Scientist: The target is the YqaJ viral recombinase domain-containing protein from Acropora cervicornis.

Target sequence: MEAIAMAFYLEIFKKNHKDVKYRECGQFIHETKQFLGASPDLLVECSCCGKGILEVKCSFCIANDIPTDLNLDYLVKINDEVTLKRKHSYYTQVQGQFGVTKREWCHFLVYTKKGYHLERIQLDKDYWLTLVDSLDWFYVNHLKPASK

Starting minibinder sequence: MSEELKREVEELRKELKKIREENLKEFEKEYKNLEGFEKAKDKIEDASIFYGEQILEIYKMTKDREYVLNIMKDVMKYLIKKYV

The two are predicted to dock like this:
Amino acid sequence: MEAIAMAFYLEIFKKNHKDVKYRECGQFIHETKQFLGASPDLLVECSCCGKGILEVKCSFCIANDIPTDLNLDYLVKINDEVTLKRKHSYYTQVQGQFGVTKREWCHFLVYTKKGYHLERIQLDKDYWLTLVDSLDWFYVNHLKPASK
Amino acid sequence: MSEELKREVEELRKELKKIREENLKEFEKEYKNLEGFEKAKDKIEDASIFYGEQILEIYKMTKDREYVLNIMKDVMKYLIKKYV
């Protein structure tokens, strides 16, 4: 299912963007806060939008339905548009990936056999800065001792 | 990343959410009448979600489910202590 969703995304991306490049990637580690990681589904790039990432969610719970705010708890309708909830961990996942990969936008794809939801999520610098302050405790207590 | 690992990560995300919610429920029961309770609750919740996502990245490296669940429990104790 996920490979099918990635192929579908790439078809749309190539159709709507110029000079498309993409590659699969492993886990990124933050340059200075080496306890921070990110594992985007693809690194993507085009001459019109620059460097971004892809995050794909496949849901077997709604495999025969179009993804909407009515059947997925992480989507919400705002001003007649369906979008990822700011309070859901998937939004947090995406924002964390920006800080580690140094990329500033994400195509967030929810894919089913009956349809899809695709949106562009932008880096929210204030959100990221607010969360980074608490991470030093995590390093000192769980990563730094283990590196001995 | 394999689809099996991704499925394990999604299952683990649900478990981390349970740990987070259980601890926030206990926090609310104990500190409901604290001045600034709603602000503290929001900060703990937001930080715990962010820590949860980083803990999932640790799972991808270690494949050690029990280790990361214990980290999440420690994170919740730390955050509650920090904001109270």

Colleague: Every effect described here rests on how a model scores the interface, so the structures and outcomes are computed rather than measured.

Scientist: What does Q54F do? In the binder's second helix, Q54 lies against target L36 and hydrogen-bonds to the backbone of target G37.

Colleague: The design scores far below the starting one, which remains the baseline. The model cannot place the binder with confidence, perhaps because a rigid aromatic ring is too bulky here.

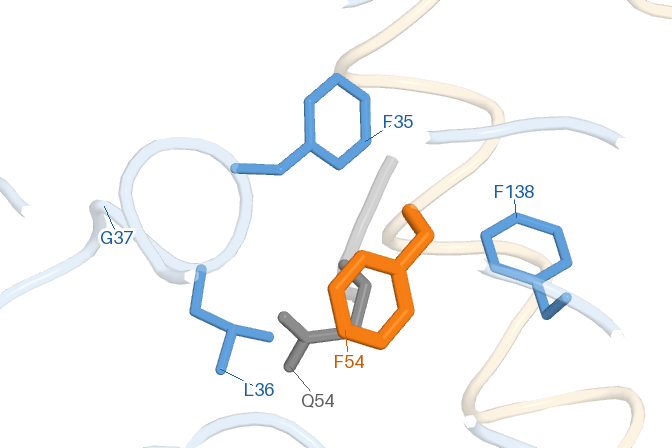
Q54F near target F35, L36, G37 and F138, with the old side chain gray, the new one orange and target residues blue. These views use one predicted model apiece and draw its polar contacts as dashes; only those that persist from model to model count as bonds in the text.

Scientist: And E10D with Y67F? In helix 1, E10 forms a salt bridge with target K57 and a hydrogen bond with target Y90. In helix 3, Y67 hydrogen-bonds to the backbone of target H142.

Colleague: That design ranks far lower, with no reliable binding arrangement. Aspartate has a shorter reach and phenylalanine lacks the hydroxyl, so either could cost a polar contact.

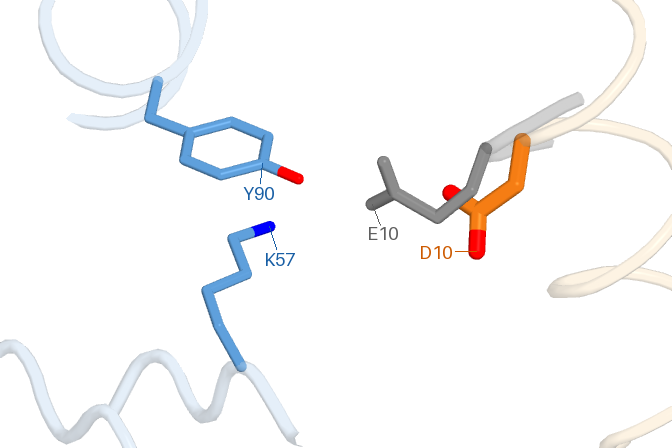
E10D beside target K57 and Y90.

Scientist: What about D46M with Q54L, both in helix 2? D46 pairs with target K87, and Q54 meets target L36 and G37.

Colleague: This one scores above the baseline and replaces it. The binder shifts: M46 lies against target Y127 and T130, L54 meets target F35, L36 and F138, and binder D42 takes over the salt bridge to K87. Covering hydrophobic surface with nonpolar side chains probably helps, though neither substitution can be credited alone.

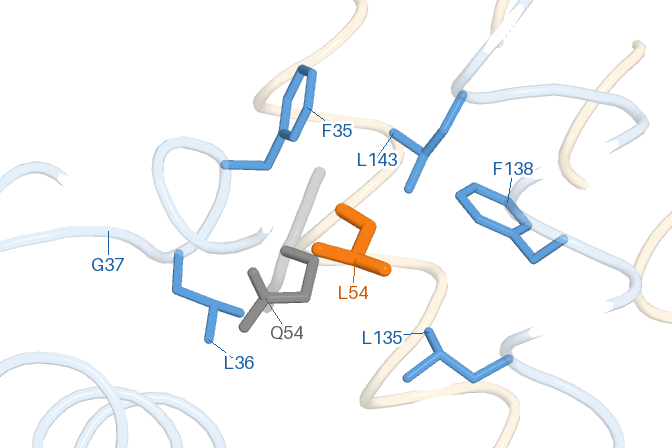
Q54L among target F35, L36, G37, L135, F138 and L143.

Scientist: Suppose we add Y51V, L54M and I71H. Y51 hydrogen-bonds to target S134 and the L135 backbone and touches F138. L54 contacts target F35, L36 and F138, while I71, in helix 3, rests on target H142.

Colleague: The design ranks lower, so the baseline stays. V51 keeps only target F138, M54 loses target F35, and H71 just grazes target F138 and N141. The binder also moves and loses its D42 salt bridge. Looser packing may explain the drop, but the three effects cannot be separated.

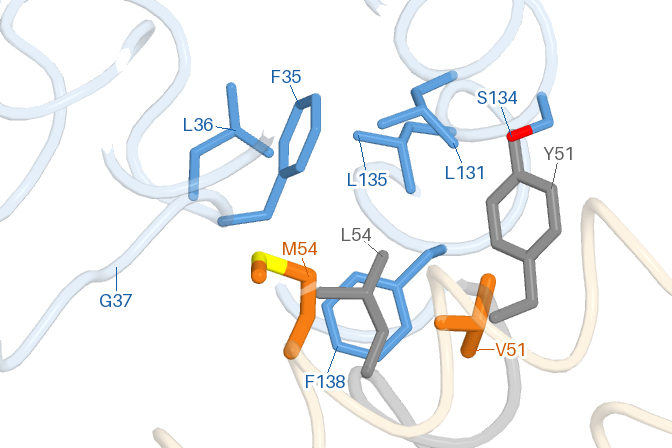
Y51V and L54M with target F35, L36, G37, L131, S134, L135 and F138.

Scientist: How does Y51L fare alone, given the tyrosine's contacts with target S134, L135 and F138?

Colleague: It scores about level with the baseline and is not carried forward. Leucine retains only the contact with target F138, which suggests that the tyrosine's hydrogen bonds add little overall.

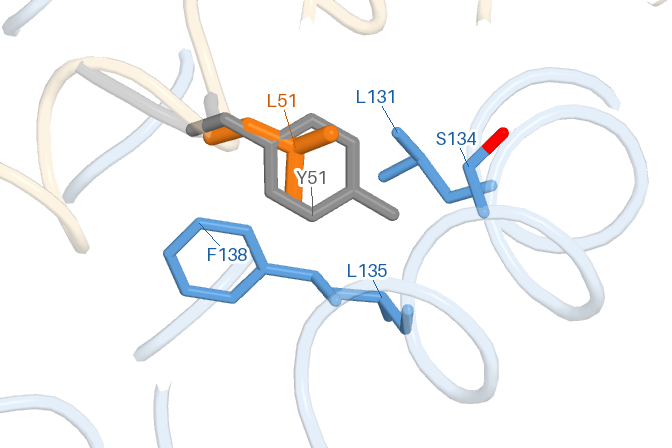
Y51L beside target L131, S134, L135 and F138.

Scientist: Consider I55A, E57L and Y78S. In helix 2, I55 touches target F138 and E57 touches target F35. In helix 3, Y78 lies against target S134 and W137.

Colleague: Together they score far below the baseline, and the predicted complex becomes uncertain. Alanine and serine both remove bulk next to target aromatic rings, a plausible cost, although E57L may contribute too.

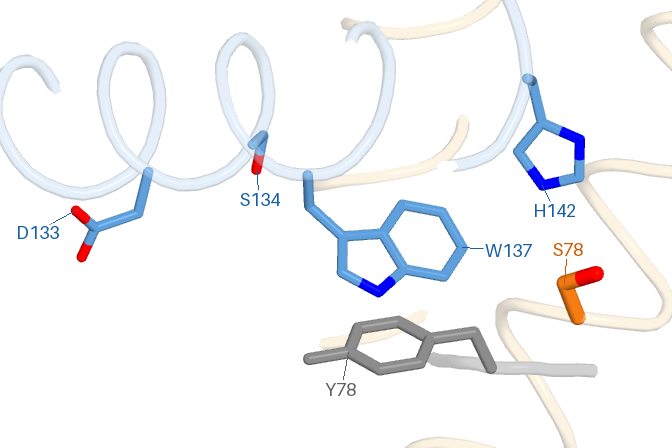
Y78S near target D133, S134, W137 and H142.

Scientist: What happens with E57D, Y78W and L79E? E57 contacts target F35, Y78 meets target S134 and W137, and L79 only brushes S134.

Colleague: That combination ranks lower. W78 stays against target W137, and both W78 and E79 hydrogen-bond to target S134, but D57 has no lasting contact. Binder F50 also loses target Y127 and W128. The new hydrogen bonds apparently do not offset the costs, which may include putting a charge in place of leucine.

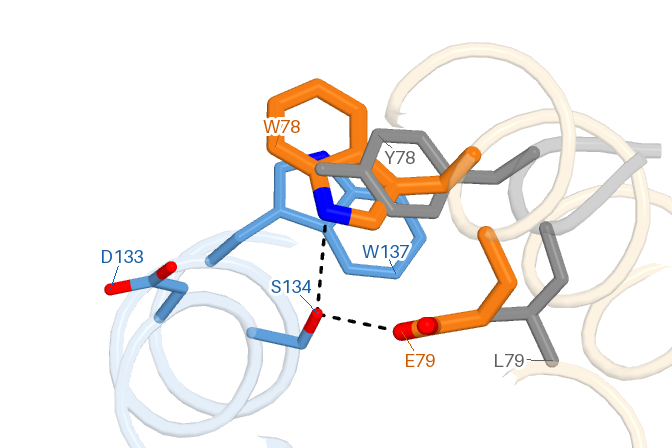
Y78W and L79E beside target D133, S134 and W137.

Scientist: And I71R, where the isoleucine rests on target H142?

Colleague: It scores far below the baseline, leaving the binder's placement in doubt. A long, charged side chain probably suits this spot less well than a compact hydrophobic one. That would also fit the lower rank of the design with polar histidine here.

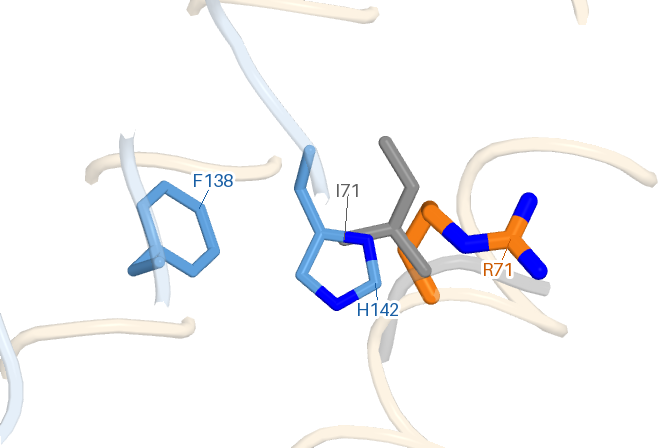
I71R next to target F138 and H142.

Scientist: What does Y78L do by itself, with the tyrosine lying against target S134 and W137?

Colleague: The design ranks far lower. Leucine still reaches target W137 but loses S134, and binder K43 and M46 lose target T130. Hydrophobicity alone seems insufficient here: a broad aromatic face may fit W137 better.

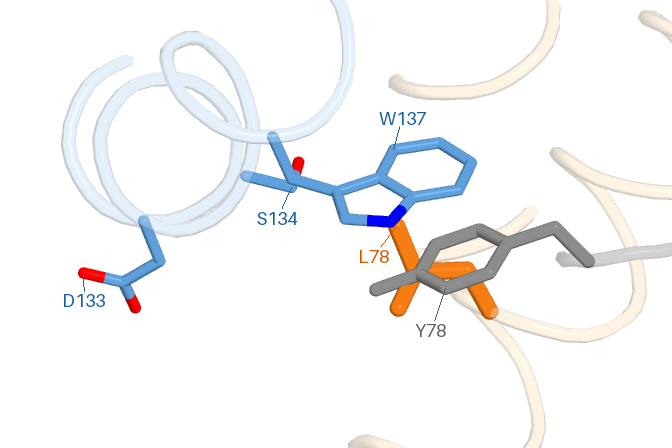
Y78L with target D133, S134 and W137.

Scientist: How about I49Y with I55L? I49, in helix 2, touches K87 in a target loop, and I55 touches target F138.

Colleague: The pair scores far below the baseline, and no dependable complex emerges. Tyrosine might crowd the loop, or leucine's different branching might disturb the fit at F138.

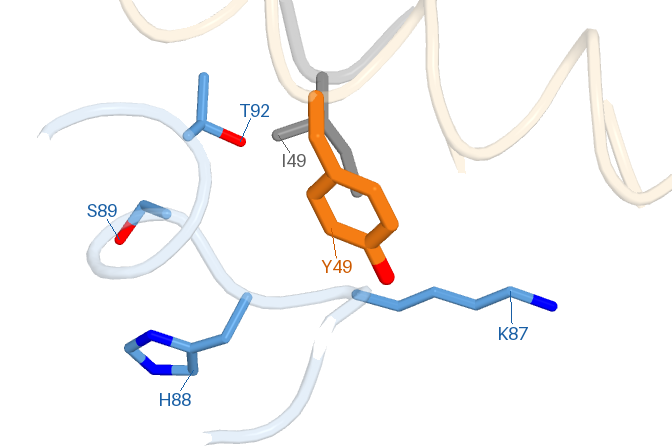
I49Y near target K87, H88, S89 and T92.

Scientist: Take A47T, Y51L and E66K. In helix 2, A47 grazes target L131, and Y51 contacts target S134, L135 and F138. E66, in helix 3, has no persistent partner on the target.

Colleague: This design ranks higher and becomes the baseline. T47 lightly touches target Y127, T130, L131 and S134, L51 rests on target F138, and K66 stays away from the interface. Binder I49 gains target S89 and binder I58 gains target H142, while a few other contacts disappear. Since Y51L alone makes little difference, the gain presumably involves A47T, E66K or the combination.

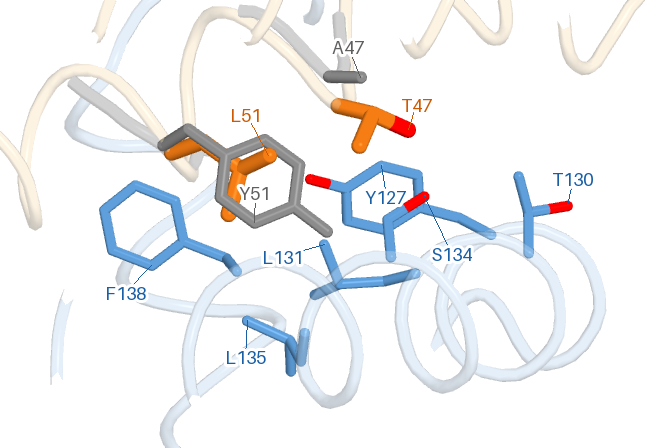
Y51L and A47T with target Y127, T130, L131, S134, L135 and F138.

Scientist: What about V75H with K82L, both in helix 3? V75 sits against target W137 and F138, and K82 forms a salt bridge with target D133.

Colleague: They score far below the baseline, without a trustworthy pose. Histidine brings a larger, polar group to an aromatic patch, and leucine cannot make the salt bridge. Either could be responsible.

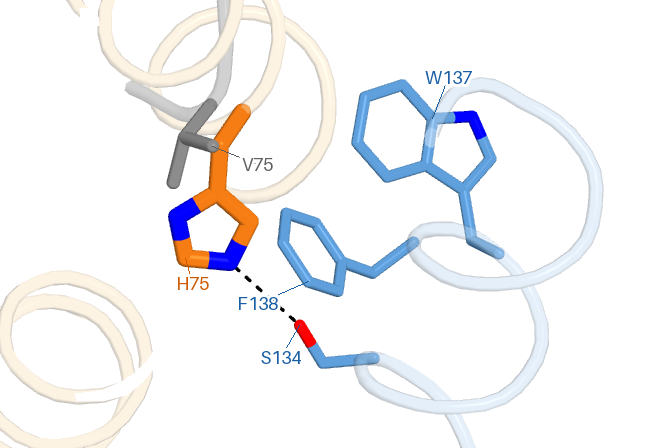
V75H beside target S134, W137 and F138.

Scientist: And G52D? That glycine in helix 2 makes no consistent contact with the target.

Colleague: It scores far above the baseline and is carried forward. D52 makes no consistent target contact either, though its neighbor E53 now touches target Q93. The contacts hardly explain so large a gain. Replacing a flexible glycine may steady the helix, but that is an inference.

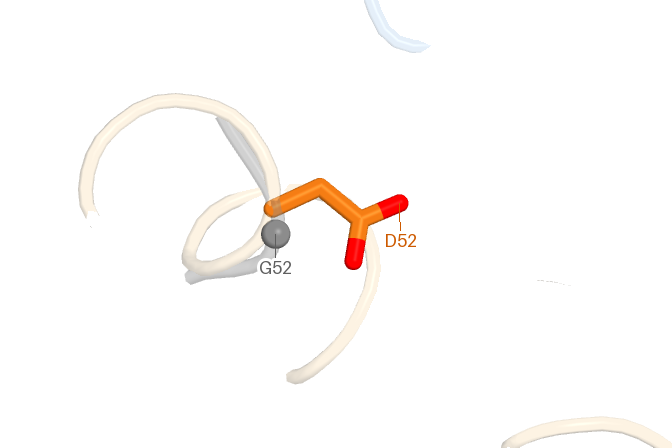
G52D, with no target residue close enough to be drawn.

Scientist: What does F50M do? In helix 2, F50 nestles among target L36, T92, G96, L131 and L135.

Colleague: That design ranks far lower. Methionine keeps only target T92 and L131, and binder E53 loses target Q93. A thin, flexible chain probably cannot fill the pocket as the phenyl ring does.

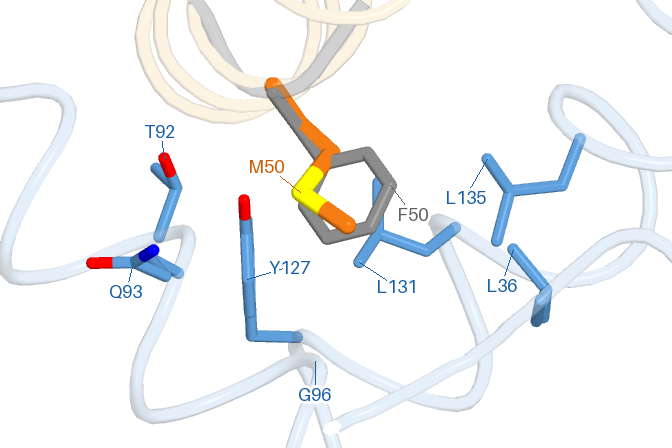
F50M among target L36, T92, Q93, G96, Y127, L131 and L135.

Scientist: Suppose we combine I55V, M61V and V75P. I55 touches target F138, and M61, further along helix 2, skims target L143, A146 and S147. V75 meets target W137 and F138.

Colleague: The result scores far below the baseline. V55 and P75 keep their partners, but V61 loses touch with the target, and binder I58 loses target F138 and H142. Proline may distort helix 3, and the shorter valines may leave gaps, but no single cause is isolated.

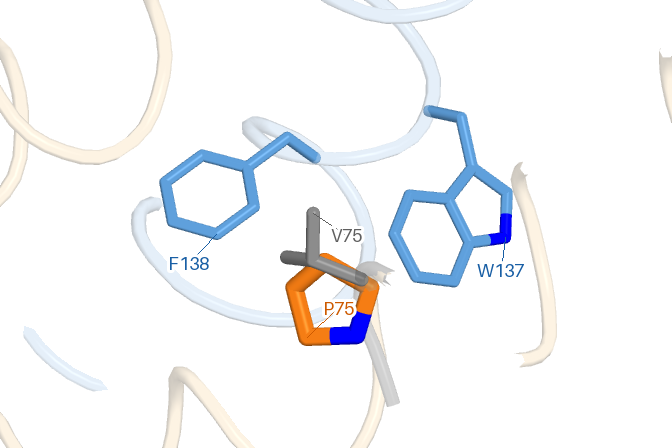
V75P against target W137 and F138.

Scientist: How do F50N and K82S fare? F50 occupies the pocket around target L36, L131 and L135, and K82 pairs with target D133.

Colleague: They rank far lower, and the model finds no convincing placement. Asparagine is small and polar for a largely hydrophobic pocket, while serine gives up the charge pair. Both changes could hurt.

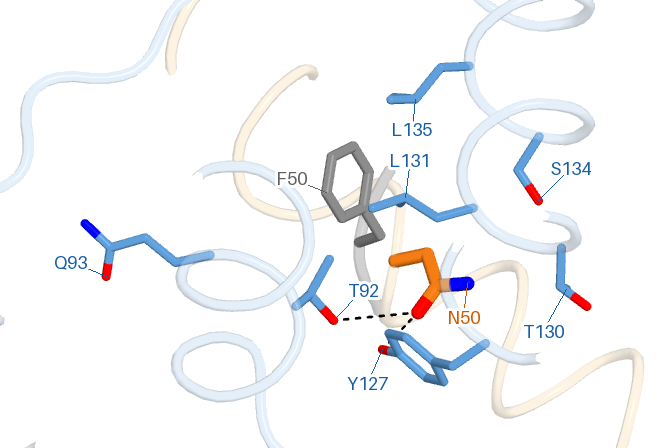
F50N near target T92, Q93, Y127, T130, L131, S134 and L135.

Scientist: What about K39E, F50Y and L51Y, all in helix 2? K39 grazes target D126, F50 contacts target L36, T92, G96, L131 and L135, and L51 touches target F138.

Colleague: This design scores far below the baseline. E39 makes no stable contact and may be repelled by target D126. Y51 regains its hydrogen bonds to target S134 and L135. Y50 touches target T92, Q93 and L131 but loses L36, G96 and L135. Since tyrosine and leucine at 51 score alike earlier, a hydroxyl that fits poorly at 50 is a likelier cause, though the charge reversal may share the blame.

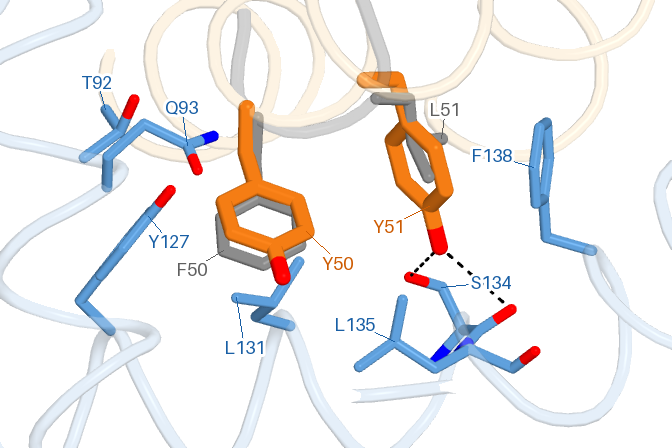
F50Y and L51Y with target T92, Q93, Y127, L131, S134, L135 and F138.

Scientist: Which design is best overall?

Colleague: The one carrying D46M, A47T, Y51L, G52D, Q54L and E66K. It ranks far higher than the start, and its interface is predicted with confidence.

Final sequence: MSEELKREVEELRKELKKIREENLKEFEKEYKNLEGFEKAKDKIEMTSIFLDELILEIYKMTKDRKYVLNIMKDVMKYLIKKYV

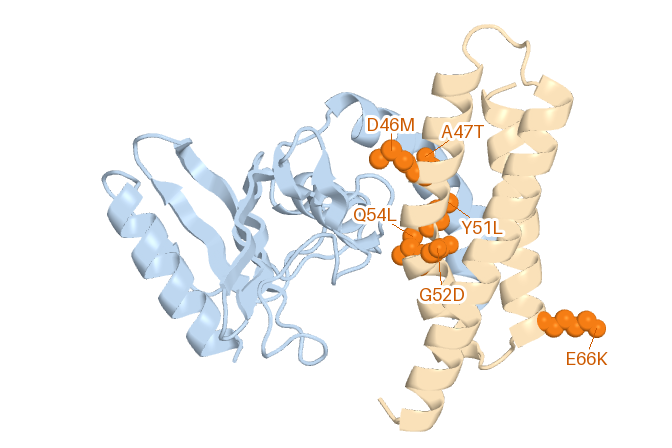
The whole final complex, with the target pale blue, the binder pale orange and the side chains that differ from the start as orange spheres.

Scientist: So what does this target want from a binder?

Colleague: The predictions favor a hydrophobic face spread across helices 2 and 3. Binder position 50 is best served by phenylalanine, in the pocket formed by target L36, T92, G96, L131 and L135. Aliphatic side chains at binder 51, 54, 55, 58, 71 and 75 surround target F138, although 51 also accepts tyrosine. Binder Y78 supplies an aromatic ring against target W137, and M46 and I49 cover the region around target K87, with M46 also reaching Y127.

At the edges, the best design pairs binder D42 and E45 with target K87, and binder K82 with target D133, though these salt bridges are never tested alone. Away from direct contact, aspartate is strongly favored over glycine at binder 52.

The clearest substitutions to avoid are methionine at 50, arginine at 71, leucine at 78 and, at least in the starting design, phenylalanine at 54. Combined substitutions also caution against polar groups in the hydrophobic patch, smaller side chains at 55 and proline within helix 3. Throughout, the predictions appear to favor close hydrophobic fit over extra hydrogen bonds.